User: How does this starting nanobody sit on its target, a serine acetyltransferase sequence from Curtobacterium?

Target: MEIPAHVEIGSGLQVMHRGFGVVLHPRTVIGNNVTIYHGVTIGRGDVWVPEVASALGGFVIHDDAIICAGAKIICARGSLTIGEGAIVGANAVVTKSVPAGEIWAGCPARRIGTR

Starting design: DVQLVESGGGLVQAGGSLRLSCAASGFTVSTSNMYWGRQAPGKGREWVSGIYGDKGLTAYASSVKGRFTISRDNAKNTLYLQMNNLKPEDTALYYCVKMIEVTEDTDPNSDNFEYWGQGTQVTVSS

In silico complex, binder last:
């Protein structure tokens, strides 16, 4: 599991399967009681842009969110939020913010339900 | 219209403290994703600290963690950066940024995904 030292993490984080293959972008904020499965990536969608020129603002994972195994959360600009209690399905590719309480899956990820 | 006006910069000796303010209008600070950035002469922009959403989740760059504190006053619609134990390498133009959250409603071709203030200069002498 690769977590940059300055990633802010709330209480009660559950990291499944020892976080094998988990990589988080440095500008990630994680709230309380979040669950992250193995193989999750939170990263830049603009990897060809020098970091100093990137418009990426950051990632926010709100309280009680569940990010299932192998999900890719990718943002090129602005901020991307996984809302309170939202669920990101296994191997989903998320490029848009997920509203609170919604379940998103697929590539590209889309709403498939509510929690 | 969104406006961001920074203040509180100045000249300070190493080890000193400053508090920067970012007065906001045209949006509600308490529910927004915002950050402080800085730019030193001859260097690119550096993200310093962010505060996110109505719960006010905070994050800090490793270079400032433990020394800087981001906060906001929702009644005054103002973002703050308390900077303690300042070092010469903290010398920079500091600016606040309001981020656009990327949603299904966001135009993927929009050029307008951040709003910037003009910045306030912080100079730390050794």
């Amino acid at each position: 599991m690769e977590i940059p030292a300055h990633v802010e993490i709330g209480s009660g984080l559950q990291v499944m399967h020892r976080g094998f293959g988990v990589v988080l972008h440095p500008r990630t904020v994680i709230g309380n009681n979040v669950t992250i499965y193995h193989g999750v990536t939170i990263g830049r969608g603009d990897v060809w842009v020098p970091e100093v020129a990137s418009a990426l603002g950051g990632f926010v994972i709100h309280d009680d969110a569940i990010i299932c195994a192998g999900a890719k959360i990718i943002c090129a600009r602005g901020s991307l939020t996984i809302g309170e209690g939202a669920i990101v399905g296994a191997n989903a590719v998320v490029t848009k913010s997920v509203p609170a309480g919604e379940i998103w899956a697929g590539c590209p990820a889309r709403r498939i339900g509510t929690r | 219209d969104v406006q961001l006006v920074e203040s509180g910069g100045g000249l300070v000796q190493a080890g000193g403290s400053l508090r920067l303010s970012c007065a906001a209008s045209g949006f509600t600070v308490s529910t927004s994703n915002m950050y402080w950035g800085r730019q030193a002469p001859g260097k690119g922009r550096e993200w310093v600290s962010g505060i996110y959403g109505d719960k006010g989740l905070t994050a800090y760059a490793s270079s400032v963690k433990g020394r800087f504190t981001i906060s906001r006053d929702n009644a005054k619609n103002t973002l703050y950066l308390q900077m303690n134990n300042l070092k010469p390498e903290d010398t920079a133009l500091y600016y606040c940024v309001k981020m656009i959250e990327v949603t299904e409603d966001t135009d993927p071709n929009s050029d307008n995904f951040e709003y910037w203030g003009q910045g306030t200069q912080v100079t730390v002498s050794s």

Reply: All structures here are predictions, and the outcomes are computed from them rather than measured. Numbering runs sequentially along each chain, without an antibody scheme.

In the binder's CDR3, I100 and V102 make backbone hydrogen bonds with target S79, and V102 also with S97. Binder E101 hydrogen-bonds to target T81 and S97, while binder F113 rests against target R77. In CDR2, Y52 and L57 cover target V29, and K55 forms salt bridges with target D63 and E84. CDR1 and the framework add further contacts.

User: True or false: the I100→Q variant is predicted to bind less tightly than the starting design.

Reply: False; predicted binding is roughly equal. Glutamine keeps the backbone hydrogen bond to target S79, which probably explains why the side chain can change. The starting sequence remains the working design.

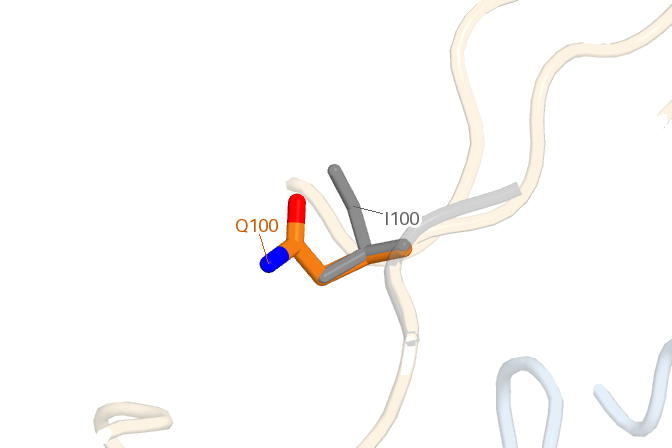
I100→Q, with the old side chain gray and the new one orange; target residues, blue in close-ups, are too distant to be drawn here. Only one of the repeated predictions is pictured each time, with dashes for its possible hydrogen bonds; the text follows the consensus of the predictions, so the two can differ.

User: What consequence does Y52→F have for binding?

Reply: Essentially none is predicted, so the working design keeps tyrosine. Either ring lies against target V29 and V60, suggesting that this hydrophobic patch has little need for the hydroxyl. Elsewhere, binder F113 gains contact with target G78, and binder K55 loses its salt bridge to target D63.

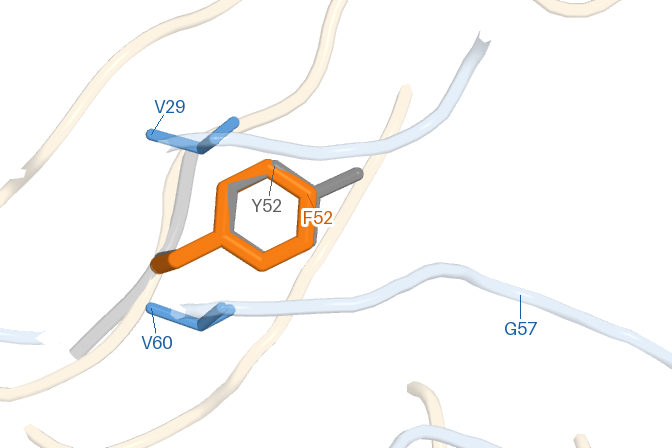
Y52→F beside target V29, G57 and V60.

User: If M99→E were the only difference from the working design, would binding remain the same?

Reply: No, it is predicted to increase, and the mutation is carried forward. Like methionine, this CDR3 glutamate sits against target G57 and S79. Binder L57, A59 and E101 gain close contacts with target H62, V29 and T81 respectively, although the bridge from binder K55 to target D63 goes. The benefit may come from a snugger overall fit.

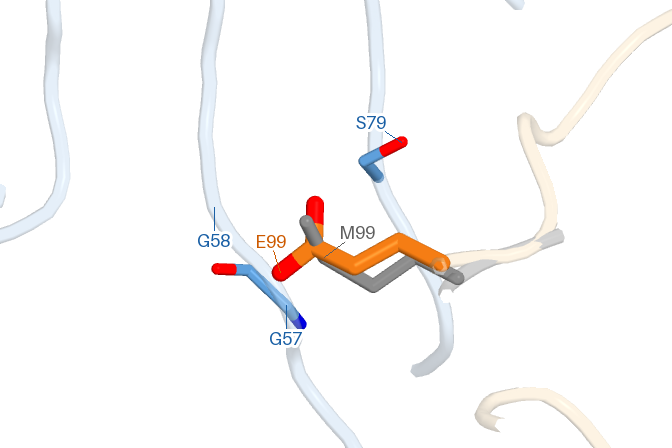
M99→E with target G57, G58 and S79.

User: F113→N: good idea or bad idea for binding?

Reply: Bad idea; predicted binding drops sharply. The CDR3 phenylalanine leans on target R77 and G78, and the asparagine variant cannot be placed reliably. A small amide plausibly fails to replace the broad face that a ring offers arginine.

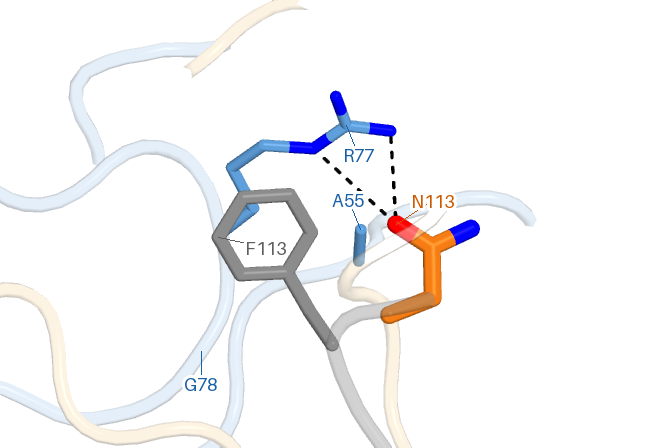
F113→N near target A55, R77 and G78.

User: What is the net effect of putting A59→K into the working design?

Reply: A large loss in predicted binding. This CDR2 alanine fits against target E8 and V29, and lysine leaves the binding arrangement uncertain. Although it could in principle pair with the glutamate, its long side chain may lack room.

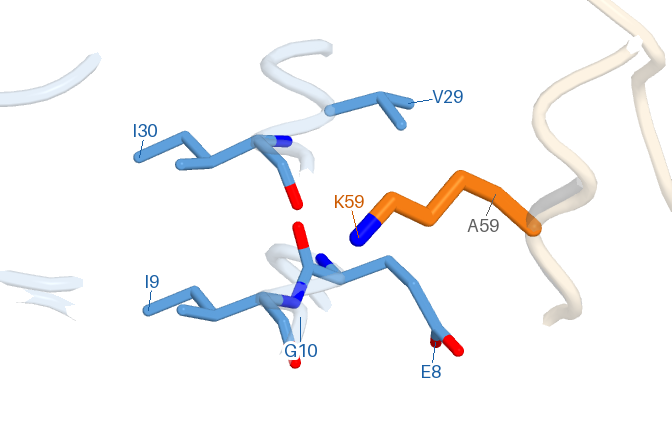
A59→K laid onto the earlier design's pose, near target E8, I9, G10, V29 and I30.

User: True or false: N33→F is expected to bind less tightly than the working design.

Reply: True, the prediction is far weaker. In the working design, this CDR1 asparagine only grazes target S79 and T81. The variant yields no trustworthy complex, so crowding by the larger ring is just a possibility. Light contact need not mean spare space.

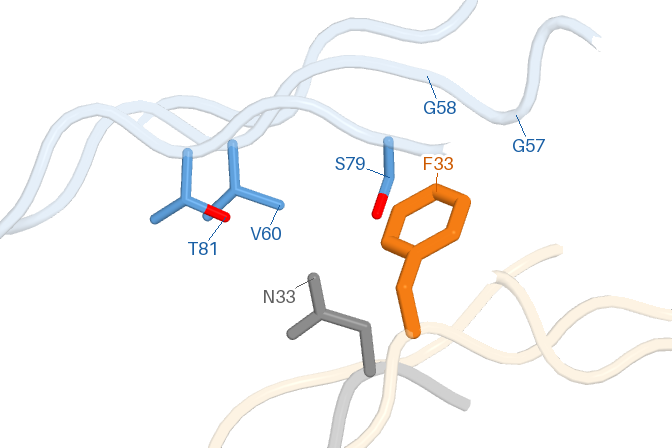
N33→F among target G57, G58, V60, S79 and T81.

User: What does N33→I/A59→V do to binding?

Reply: Modelled binding becomes much weaker. Binder N33 lies at the edge of target S79 and T81, and binder A59 meets target E8 and V29; with both replaced, no dependable placement emerges. Both new side chains branch near the backbone and may fit poorly, but this trial cannot assign blame to either.

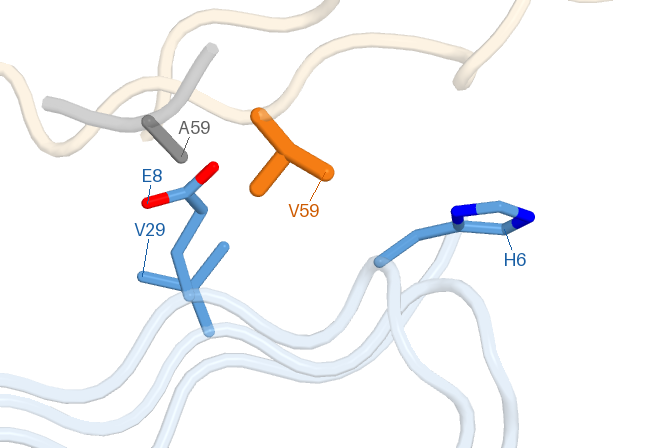
The A59→V mutation beside target H6, E8 and V29.

User: With E101→S as the only change, would binding stay the same?

Reply: No, it is expected to fall steeply. The binder's glutamate nestles against target T81 and S97 and hydrogen-bonds to both. Serine can also form hydrogen bonds but is probably too short to make these, and the variant's position on the target is unresolved.

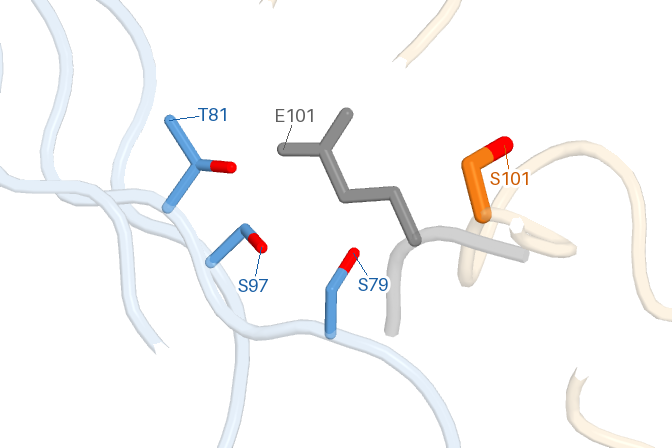
E101→S overlaid on the earlier design's pose, with target S79, T81 and S97.

User: Is K55→F a good or a bad move for binding?

Reply: A bad one; computed affinity falls a long way. Binder K55 forms a salt bridge with target E84, which phenylalanine cannot do. No reliable complex is predicted, perhaps because a greasy ring replaces a complementary charge beside an acidic patch.

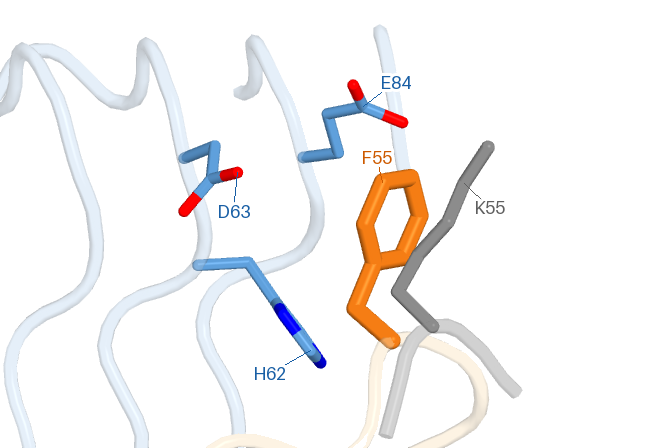
K55→F next to target H62, D63 and E84.

User: On balance, what happens to binding with E104→F?

Reply: A heavy loss is predicted. The binder's CDR3 glutamate lies against target W104, while the variant has no well-defined placement. A ring might seem a natural partner for tryptophan, so that contact does not explain the result.

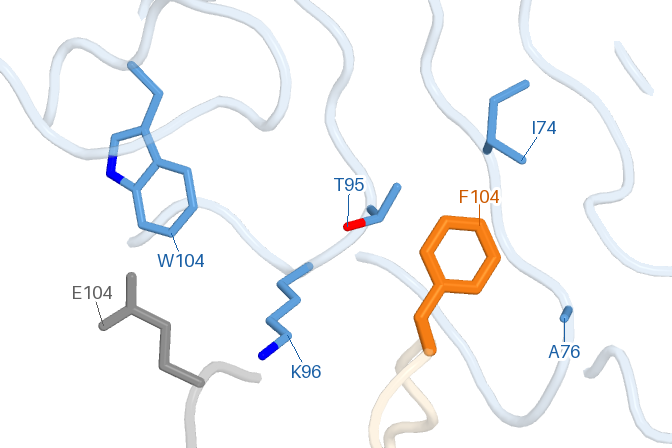
E104→F superimposed on the earlier design's pose, near target T95, K96 and W104.

User: True or false: V102→Y weakens predicted binding relative to the working design.

Reply: True, and greatly. Binder V102 touches target G78 and K96 while its backbone bonds to target S79 and S97. The tyrosine variant cannot be positioned with confidence; its bulk may keep the loop from approaching closely enough for those bonds.

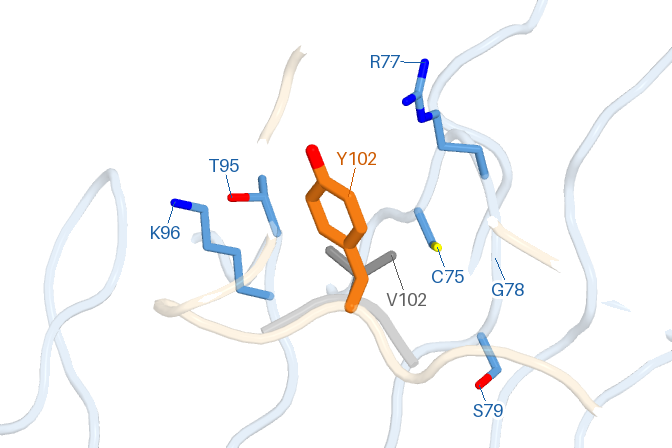
V102→Y with target residues including R77, G78, S79 and K96.

User: What follows for binding from E114→L?

Reply: Predicted binding becomes stronger, and L114 joins E99 in the working design. At this CDR3 position, glutamate only brushes target L56 and G57, whereas leucine settles against target A55. A nonpolar side chain seems to suit this target loop, even though binder S110 loses a backbone hydrogen bond to target R77.

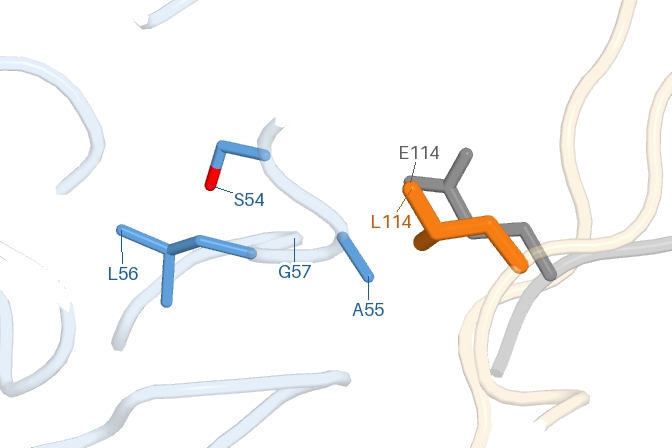
E114→L alongside target S54, A55, L56 and G57.

User: If E99→D were the sole difference, would binding hold steady?

Reply: No, it is predicted to decrease, so E99 stays. In the current working design, that glutamate forms a salt bridge with target R27 and contacts target G57 and S79. Aspartate trades these for a hydrogen bond to S79. The charge is the same, so reach appears to matter.

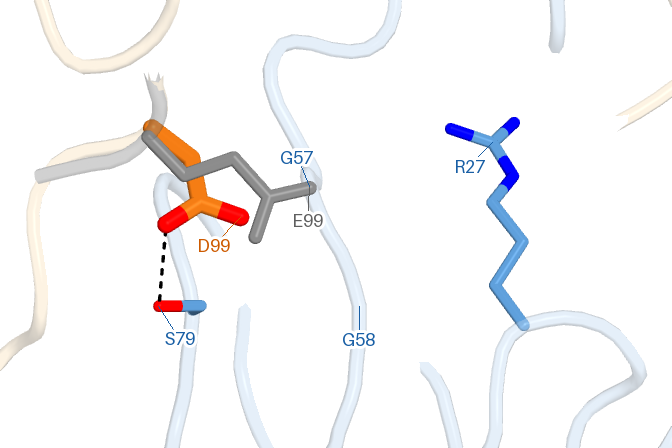
E99→D with target R27, G57, G58 and S79.

User: Y52→M/E101→T: good idea or bad?

Reply: Bad; expected affinity drops severely, with no credible bound arrangement. In the working design, binder Y52 covers target V29 and V60 and hydrogen-bonds to target R27, while binder E101 bonds to target T81 and S97. Losing the ring, the long acidic side chain or both could be responsible.

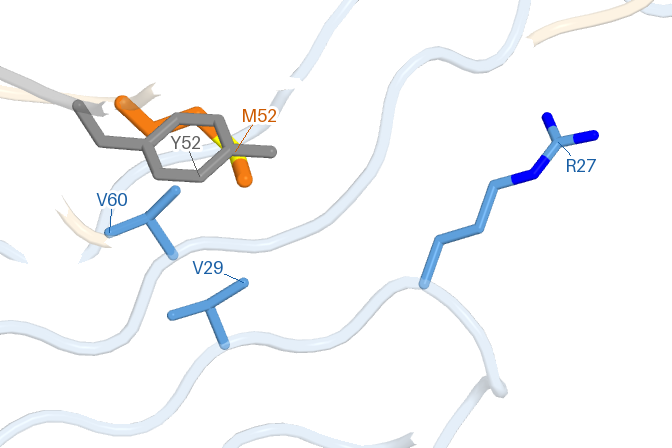
The Y52→M mutation near target R27, V29 and V60.

User: What is the net effect of I100→V/F113→Y?

Reply: A gain in predicted binding, and both mutations enter the working design. Binder V100 retains the backbone bond to target S79, and binder Y113 lies against target R77 and G78 as phenylalanine does. These unchanged contacts do not explain the gain, and neither mutation can be credited alone.

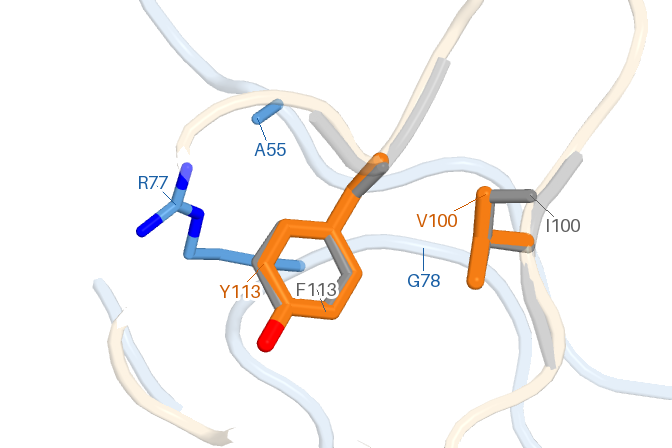
I100→V/F113→Y with target A55, R77 and G78.

User: True or false: V102→L/T103→W is predicted to bind less tightly than the working design.

Reply: True, so the pair is not kept. Binder L102 preserves the backbone bonds but contacts target R77 instead of K96. Binder T103 only skims target K96 and S97, whereas tryptophan presses against target S97 and P99. Meanwhile, binder E101 loses its hydrogen bond to target S97 and its close fit with T81 and S97. The added bulk may displace that glutamate, though the two mutations' effects cannot be separated.

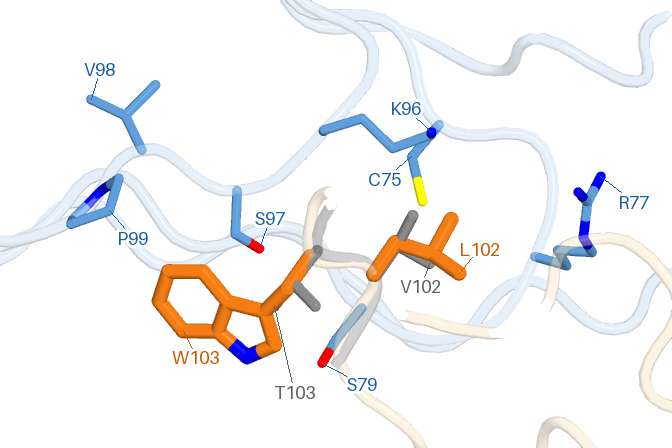
V102→L/T103→W with target residues including R77, S79, K96, S97 and P99.

User: Which design is best overall?

Reply: The one carrying M99→E/I100→V/F113→Y/E114→L. Its predicted binding is far better than the starting design's, and its interface is modelled with confidence.

Final design: DVQLVESGGGLVQAGGSLRLSCAASGFTVSTSNMYWGRQAPGKGREWVSGIYGDKGLTAYASSVKGRFTISRDNAKNTLYLQMNNLKPEDTALYYCVKEVEVTEDTDPNSDNYLYWGQGTQVTVSS

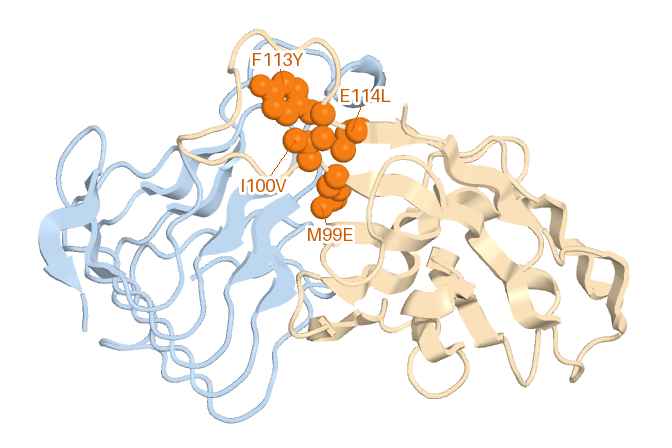
The whole final complex, with the target pale blue, the binder pale orange and the side chains that differ from the start as orange spheres.

User: So what does this target want from a binder?

Reply: The predictions favor a CDR3 whose backbone at 100 and 102 bonds to target S79 and S97, with a compact valine at 102. They favor glutamate at binder 99, long enough to reach target R27, and at 101, for target T81 and S97. Binder 113 suits an aromatic ring against target R77 and G78, 114 suits leucine beside target A55 and L56, and 104 does better as glutamate than phenylalanine.

In CDR2, they favor a ring at 52 over target V29 and V60, lysine at 55 facing target E84, and a small alanine at 59. They argue against shortening the binder's glutamates at 99 and 101, replacing the ring at 113 with a small polar group, or placing lysine at 59 or large rings at 33, 55 and 102.